# Fitting an antibody to a helix-turn-helix protein

An isoleucine on one helix sits at the centre of this binding site, its hydrophobic side chain surrounded by antibody loops. It belongs to a helix-turn-helix protein from Akkermansia glycaniphila, and the binder is an antibody Fv made of VH and VL chains.

The target sequence, possibly one domain of the protein: MEQKRIGLNIIGENLRRIRKSKKWTQTALIAHCQIMGWQLSRESLAKVETGLRRVNDAEVCLFAKVLRCPIDALMEGADEFLLAVARHGPDVS

The starting Fv: VH: QVQLQQSGPELEKPGASVKISCKASGYTFTSHGINWVKQSHGKSLEWIGLINPFNGNPSYNQKFRGKATLTVDKSSSTAYMDLLSLTSEDSAVYFCARLSIDDLSFDYWGSGTPVTVSS VL: DIELTQSPAIMSASPGEKVTMTCSASSSVNYIHWYQQKSGTSPKRWIYDNSKLASGVPGRFSGSGSGNSYSLTISSVEAEDDATYYCQQLHDTTFTFGSGTKVEIK

Predicted complex (target, then binder):
């Protein structure tokens, strides 16, 4: 992958790509999240898309709902980043 | 079995206020926003606003700020709309409707509450 | 705010005819929902996310379109289809409805 540095999530690049394919601004996406009842700020969305913020399993599901995409679309091409992004237990060196 | 049961018809004078209720059943009340919609006789549907029943936060159509106030009572699974300072322009049928979190459509509607404002 | 213009405002049809109505948006939108309202009743969700039929909606109904122009089609109308059909969209944090298309069945 010629993508940027290893970040704190595996979905951000795909999220940005799918959002742009719908011709949505970040503001448009967060408006949908807010109507759904998820108070996601534009600043937090920007950090997710650039890998500067972790994303939990519920948030992955909510992003997939807002974008009308399968969860697998958000995970596409992420296999080589999984170990770099995952948190490791205290016994890991 | 999702049901939204609205309060009955209202007849009021100009300058009065009215409170309309929408009691939800058949689902987890706090999981879906409740919308309110105005339908004037012979006119299209107008979205008034929605309320998030989990935290009680409303969102309003700018046109209805100062006219409508949205609240919820979690313990009774009931959403309320207060219409203030009624005029003849407020005569309409008012619907509550549940927000689908999958697609943001209005998937279930109440039966409507007619409000008539006459001098 | 995005304006939704529905056409025609009123149409007549005989049982068995194919009817098509349109919903035109003032700016491009990704998703249109359609509601059916029979006289004296509440609206019902009919078609959502452009083309998905709500539960219990007969297969003679279909939705299509993209961008600025969306359509609801009834392949062969029946007497029970006598109703007004409204389109709806969400832009920013504001929902708007079209003005409606009233279908009258002879």
């Amino acid at each position: 992958m010629e993508q940027k540095r290893i970040g704190l999530n595996i979905i951000g690049e795909n999220l940005r790509r799918i959002r742009k394919s719908k011709k949505w601004t970040q503001t448009a996406l967060i408006a949908h999240c807010q109507i759904m009842g998820w108070q996601l700020s534009r600043e937090s969305l920007a950090k997710v898309e650039t890998g500067l913020r972790r994303v939990n399993d519920a948030e992955v599901c909510l992003f997939a709902k807002v974008l009308r995409c399968p969860i697998d679309a958000l995970m596409e091409g992420a296999d080589e980043f999984l170990l770099a992004v995952a948190r490791h237990g205290p016994d890991v060196s | 079995q999702v049901q939204l049961q609205q309060s009955g018809p209202e007849l009021e004078k100009p300058g009065a206020s009215v409170k309309i209720s929408c009691k939800a059943s058949g689902y987890t009340f706090t999981s879906h926003g409740i919308n309110w919609v105005k339908q004037s006789h012979g006119k299209s549907l107008e979205w008034i606003g929605l309320i998030n029943p989990f935290n009680g936060n409303p969102s309003y159509n700018q046109k209805f700020r100062g006219k409508a106030t949205l609240t919820v009572d979690k313990s009774s699974s009931t959403a309320y709309m207060d219409l203030l300072s009624l005029t003849s322009e407020d005569s309409a049928v008012y619907f509550c409707a549940r927000l689908s979190i999958d697609d943001l459509s209005f998937d279930y509607w109440g039966s409507g509450t007619p409000v008539t404002v006459s001098s | 705010d995005i304006e939704l213009t529905q056409s025609p405002a009123i149409m007549s049809a005989s049982p068995g005819e194919k009817v098509t109505m349109t919903c035109s948006a003032s700016s491009s939108v990704n998703y249109i929902h359609w509601y059916q309202q029979k006289s004296g009743t509440s609206p019902k969700r009919w078609i959502y996310d452009n083309s998905k039929l709500a539960s219990g909606v007969p297969g003679r109904f279909s939705g299509s379109g993209s961008g600025n122009s969306y359509s609801l089609t009834i392949s062969s109308v029946e007497a029970e289809d006598d109703a007004t059909y409204y389109c709806q969209q969400l832009h920013d944090t504001t929902f708007t409805f079209g003005s409606g298309t009233k279908v009258e069945i002879k």

Every structure and binding outcome here comes from prediction, and nothing was measured. Residues are numbered sequentially along each chain, not by an antibody scheme.

That isoleucine is target Ile35, ringed by VH Leu50, Leu99 and Leu104 and VL Leu90, Thr93 and Phe95. Nearby, VH Asp102 and VL Asp49 form salt bridges with target Lys65 and Arg68, respectively. Each mutant is built on, and compared with, the template: the best design so far.

## 1. VH Leu104Pro/Asp107Phe, VL Asp92Gly

Do these changes raise predicted binding? They don't; they lower it sharply.

In the template, VH Leu104 rests against target His32, Ile35 and Met36, VL Asp92 grazes target Ala31, and VH Asp107 makes no lasting contact. The mutant cannot be placed reliably on the target. Proline and glycine may disturb the loop backbones.

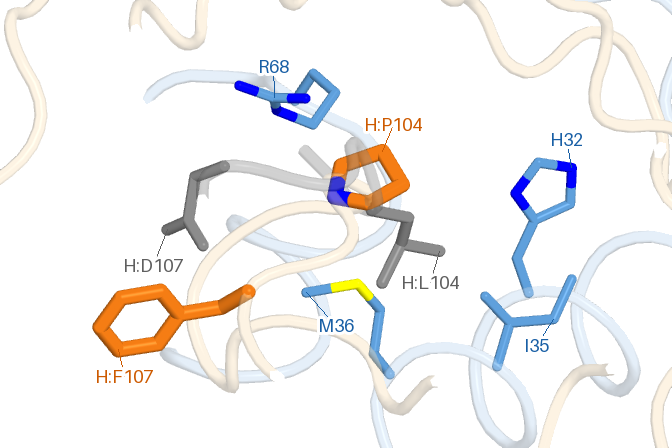
VH Leu104Pro/Asp107Phe, with old side chains gray and new ones orange, near target His32, Ile35, Met36 and Arg68 in blue. In every panel, a dashed line is a polar contact in that particular model; the text follows the consensus of the predictions, so the two can differ.

## 2. VH Leu104Ile, VL Asp92Thr/Thr93Asp

Should this set go into affinity maturation? No; it seems to undermine predicted binding badly.

VH Leu104 and VL Thr93 both touch target Ile35 in the template. No dependable pose emerges, perhaps because aspartate brings a charge to that hydrophobic cluster.

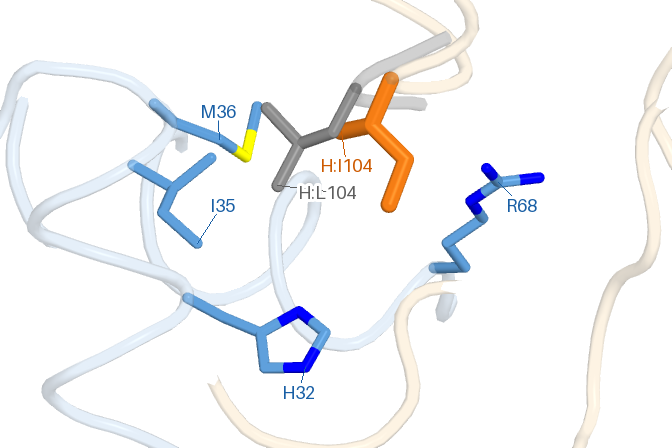
VH Leu104Ile with target His32, Ile35, Met36 and Arg68.

## 3. VH Asp102Gln, VL Tyr31Trp/Asp49Tyr

What does this trio do to modelled binding? It weakens it greatly.

The acids that pair with target Lys65 and Arg68 are gone, as is the tyrosine that hydrogen-bonds to target Lys22. The new pose is uncertain, but lost charge pairing is a plausible cause.

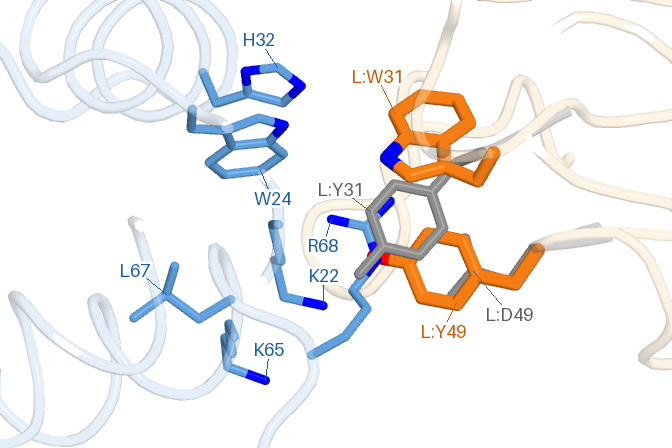
VL Tyr31Trp/Asp49Tyr laid onto the template's pose, near target Lys22, Trp24, Lys65 and Arg68.

## 4. VH Leu99Met, VL Tyr31Trp/Phe95Trp

Are these changes likely to strengthen binding? No, the prediction is much weaker binding.

VH Leu99 and VL Phe95 originally flank target Ile35, while VL Tyr31 lies against target Trp24 and Arg68. The mutant finds no convincing fit, possibly because the tryptophans are too bulky.

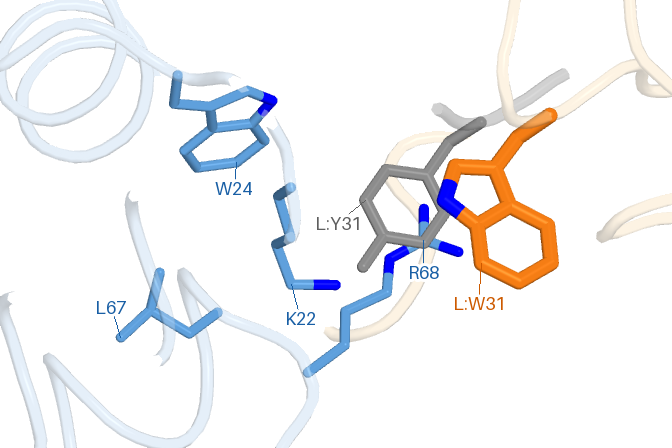
VL Tyr31Trp with target Lys22, Trp24, Leu67 and Arg68.

## 5. VH Leu50Ser, VL Asn30Ser/Phe95Tyr

If built, would this mutant beat the template? Probably not; it is predicted to fall short.

VL Tyr95 keeps the contact with target Ile35, but VH Ser50 only brushes it. VL Ser30 loses asparagine's hydrogen bonds to target Trp24 and the Lys22 backbone. The serines may simply be too short.

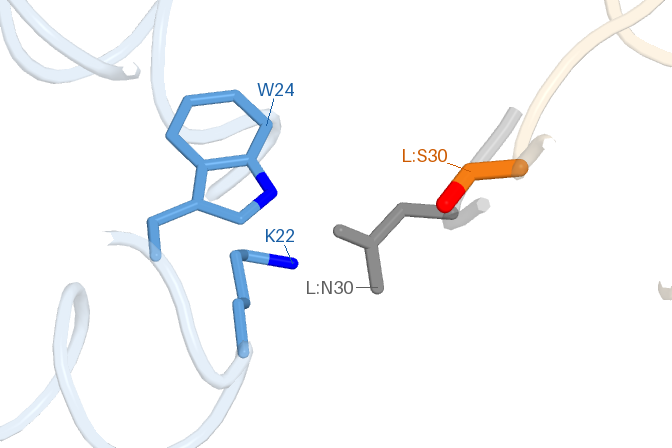
VL Asn30Ser with target Lys22 and Trp24.

## 6. VL Asn30Asp/Thr93Trp

Would we expect this pair to bind less well than the template? Yes, far weaker binding is expected.

With no trustworthy pose, the reasons are guesses. Aspartate's side chain cannot replace VL Asn30 as a hydrogen-bond donor to the target Lys22 backbone, and tryptophan may crowd target Ala31 and Ile35.

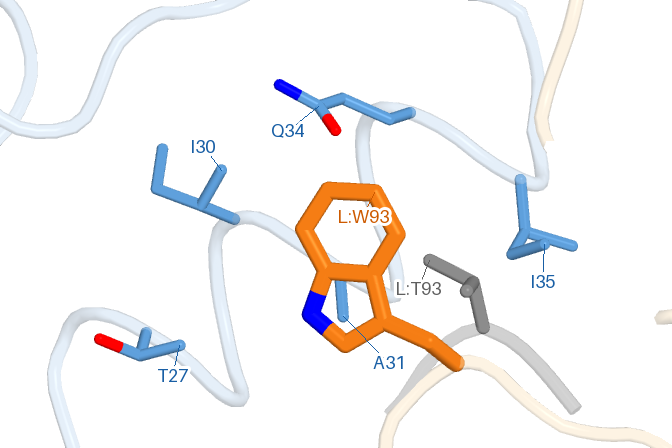
VL Thr93Trp near target Ala31, Gln34 and Ile35.

## 7. VL Thr93Val/Phe95Trp

Does this pair raise computed binding? It doesn't; it lowers it steeply.

Both original residues touch target Ile35, and the mutant has no settled pose. Valine is close to threonine in size, which casts suspicion on tryptophan's bulk, though the lost hydroxyl could matter too.

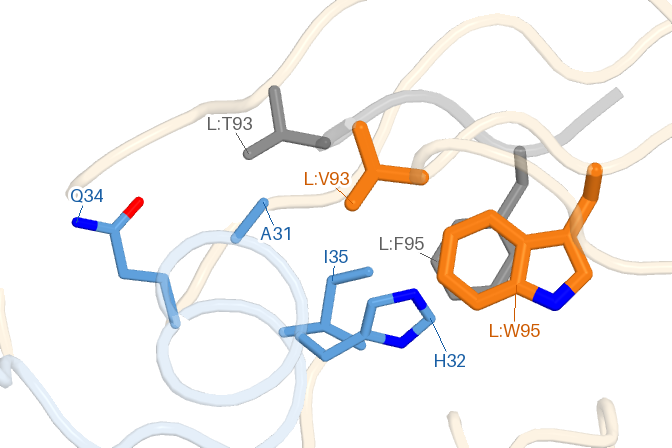
VL Thr93Val/Phe95Trp with target Ala31, His32, Gln34 and Ile35.

## 8. VH Leu50Ile, VL Asp49Tyr/Phe95Ser

Should these changes be carried forward? No; predicted binding suffers severely.

They remove the acid paired with target Arg68, take an aromatic ring from beside target Ile35, and reshape another of its neighbours. Any of these could explain why no reliable complex emerges.

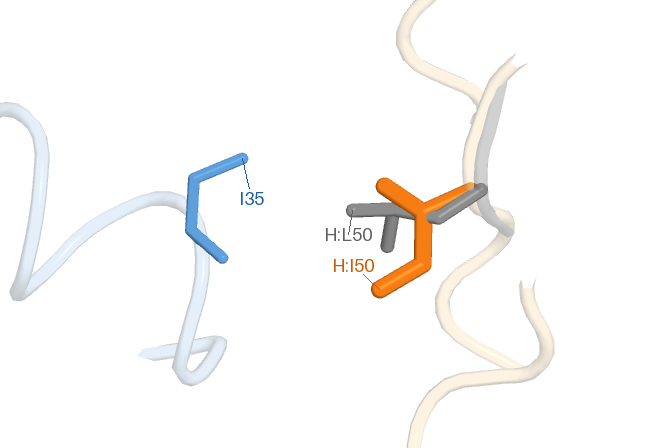
VH Leu50Ile laid onto the template's pose, beside target Ile35.

## 9. VH Asp107Tyr, VL Asn30Ser

What does this pair do to predicted binding? It weakens it drastically.

The pose is unresolved. VL Ser30 may forfeit hydrogen bonds as in mutant 5, while contacts cannot explain any effect of replacing VH Asp107, which has no stable target partner.

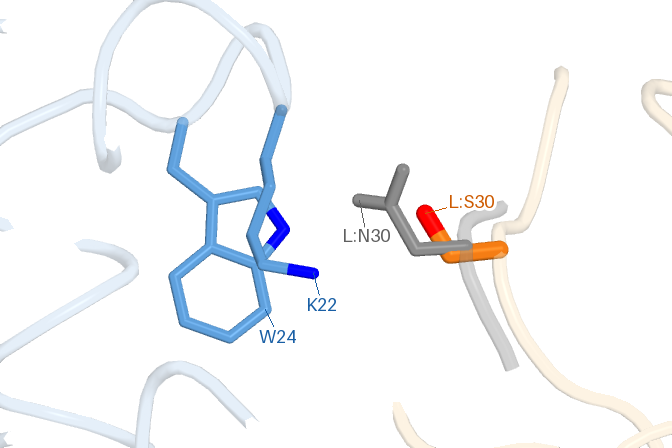
VL Asn30Ser beside target Lys22 and Trp24.

## 10. VH Asn52Gln/Ser59Tyr/Leu104Phe

Is this trio likely to strengthen binding? Yes, the prediction improves, and this mutant becomes the template.

Where VH Asn52 only skims target Gly37, glutamine lies against it and hydrogen-bonds to the Ile35 backbone. VH Tyr59 reaches what serine does not, touching target Gln34 and Ile35 and hydrogen-bonding to Gln39 and the Gln34 backbone. VH Phe104 keeps target His32 and Met36 while trading Ile35 for Val66. Longer reach plausibly helps, though no change is tested alone.

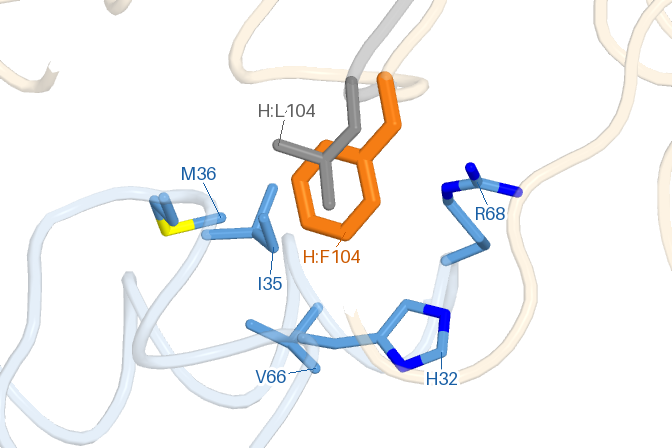
VH Leu104Phe with target His32, Ile35, Met36 and Val66.

## 11. VH Leu99Trp/Phe104Gln

Would this mutant, once made, outdo the new template? Probably not; its modelled binding is weaker.

VH Trp99 still touches target Ile35. VH Gln104 exchanges the ring's packing for contact with target Arg68 and hydrogen bonds to the Lys65 and Val66 backbone. Meanwhile, VH Tyr59 and Asp103 lose their hydrogen bonds. The new contacts apparently do not cover the losses.

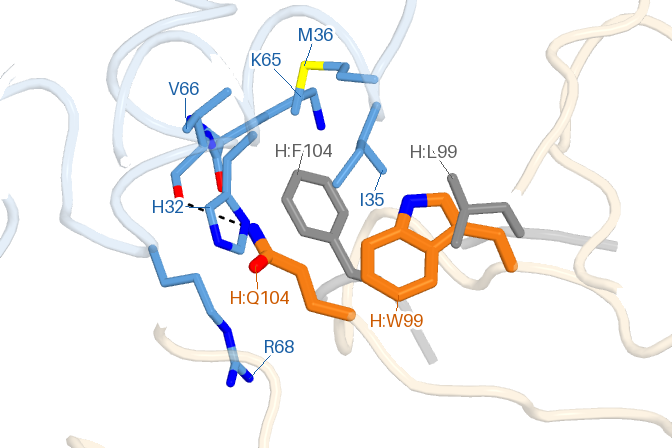
VH Leu99Trp/Phe104Gln near target Ile35, Lys65, Val66 and Arg68.

## 12. VH Asp103Gln/Phe104His, VL Asp92Trp

Should we anticipate weaker binding from this set? Yes, the predicted drop is large.

No credible pose is found. Histidine may be too polar for the spot VH Phe104 fills beside target Met36 and Val66, and tryptophan may not fit where VL Asp92 skirts the helix.

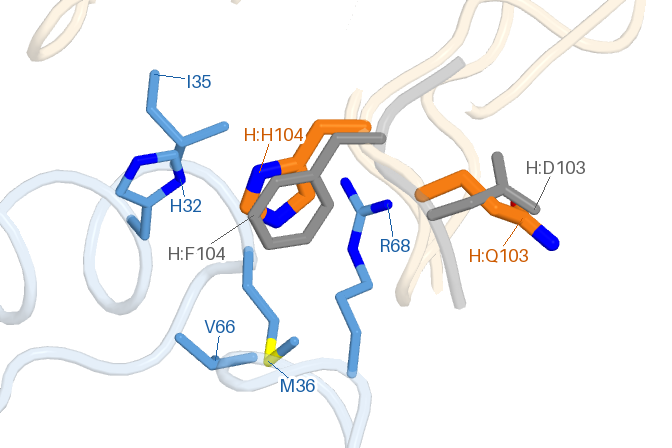
VH Asp103Gln/Phe104His near target His32, Met36, Val66 and Arg68.

## 13. VH Phe104Leu, VL Val29Ile

Does this pair raise predicted binding? It does, and both changes enter the template.

VH Leu104 keeps target His32 and Met36 but gives up Val66. VL residue 29 has no lasting target contact before or after. Elsewhere, VL Tyr31, Asp49 and Leu90 gain packing against target Trp24, Arg68 and Ile35, respectively. The new isoleucine might adjust the VL loops indirectly, but its effect cannot be separated from the leucine's.

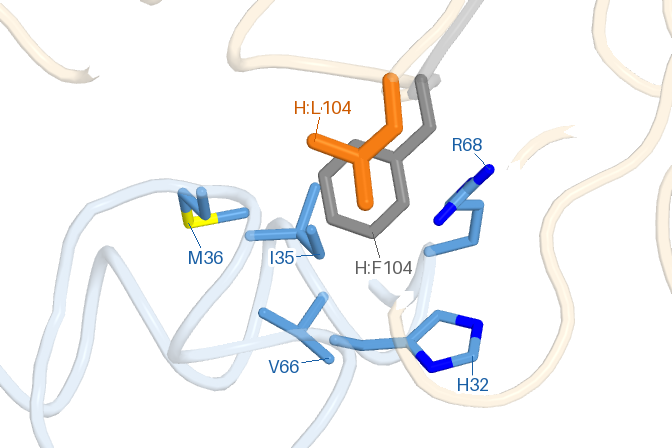
VH Phe104Leu with target His32, Ile35, Met36 and Val66.

## 14. VH Gln52Glu/Asp103Glu

Do these changes belong in a matured antibody? No; they seem to cut computed binding heavily.

VH Glu103 preserves its backbone hydrogen bond to target Arg68. VH Glu52 still touches target Gly37 but loses the hydrogen bonds that the template's glutamine makes to the Ile35 and Met36 backbone. This is the likelier cause: an amide can donate to backbone carbonyls, whereas a carboxylate cannot.

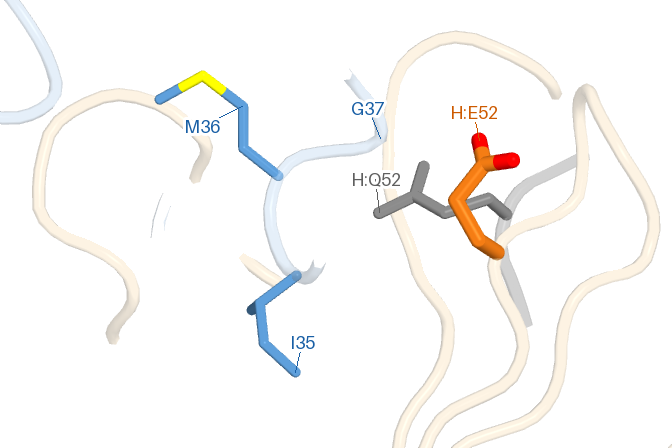
VH Gln52Glu with target Ile35, Met36 and Gly37.

## 15. VH Gln52Asn/Tyr59Ser, VL Asn50Asp

What happens to modelled binding with this trio? It weakens greatly.

The shorter VH Asn52 loses the bonds to the target backbone, and VH Ser59 loses contact with target Gln34 and Ile35. VL residue 50 has no steady partner either way. This supports the value of reach, although the added charge may also contribute to the drop.

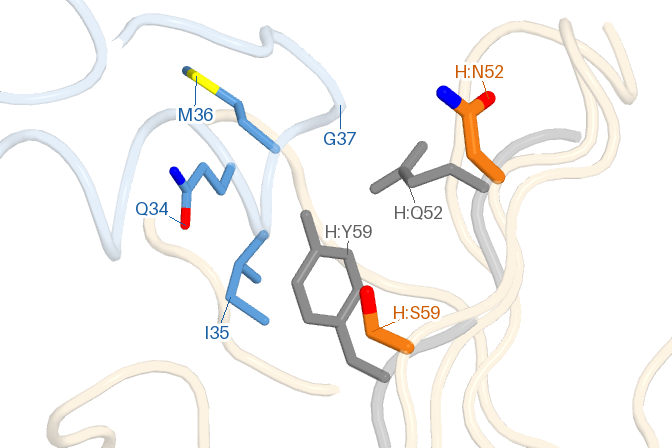
VH Gln52Asn/Tyr59Ser with target Gln34, Ile35, Met36 and Gly37.

## 16. VH Leu104Phe, VL Leu90Asp/His91Tyr

Is this set likely to strengthen binding? Yes, stronger binding is predicted, and the mutant becomes the template.

VL Asp90 trades leucine's packing against target His32 and Ile35 for a salt bridge to Arg68, and its backbone hydrogen-bonds to His32. Unlike the unengaged histidine, VL Tyr91 lies against target Lys23 and Trp24 and bonds to the Lys23 backbone, while its own backbone bonds to Trp24 and His32. VH Phe104 adds contact with target Ile35 and Val66. Together, these gains appear to outweigh lost contacts at VH Leu50 and VL Asn30 and Tyr31.

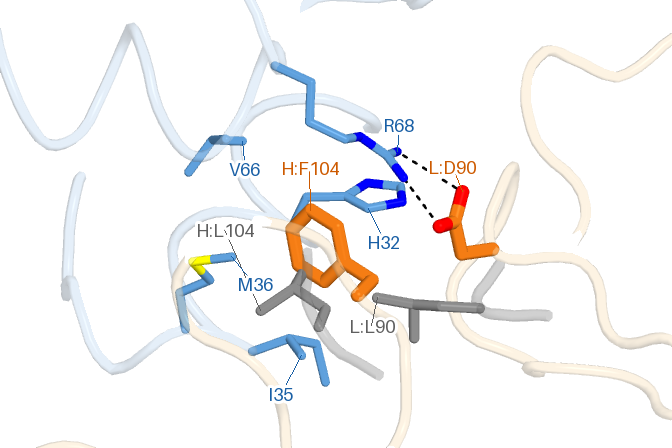
VH Leu104Phe and VL Leu90Asp near target His32, Ile35, Val66 and Arg68.

## What the predictions favor

Mutant 16 is the best design, with far better predicted binding than the start. It carries VH Asn52Gln/Ser59Tyr/Leu104Phe and VL Val29Ile/Leu90Asp/His91Tyr.

Its sequence: VH: QVQLQQSGPELEKPGASVKISCKASGYTFTSHGINWVKQSHGKSLEWIGLIQPFNGNPYYNQKFRGKATLTVDKSSSTAYMDLLSLTSEDSAVYFCARLSIDDFSFDYWGSGTPVTVSS VL: DIELTQSPAIMSASPGEKVTMTCSASSSINYIHWYQQKSGTSPKRWIYDNSKLASGVPGRFSGSGSGNSYSLTISSVEAEDDATYYCQQDYDTTFTFGSGTKVEIK

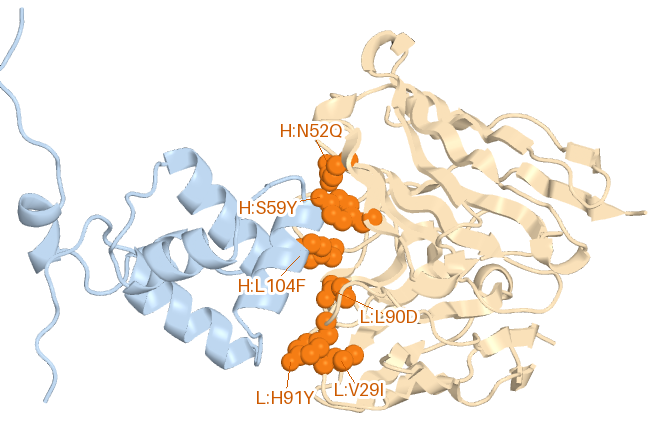
The final complex, with the target pale blue, the binder pale orange and side chains that differ from the start as orange spheres.

The predictions favor a largely hydrophobic collar around target Ile35: VH Leu99, VL Thr93 and Phe95, and leucine or phenylalanine at VH 104. Beside it, they favor a long amide at VH 52 to reach the target backbone, tyrosines at VH 59 and VL 91 that both pack and hydrogen-bond, and VL Asn30 and Tyr31 as partners for target Lys22. Acids at VH 102, VL 49 and VL 90 complement target Lys65 and Arg68.

Because changes come in groups, the warnings are tentative. The predictions argue against removing the salt-bridging acids, shortening or charging VH 52, putting proline or polar residues at VH 104, and introducing tryptophan at VL 31, 92, 93 or 95.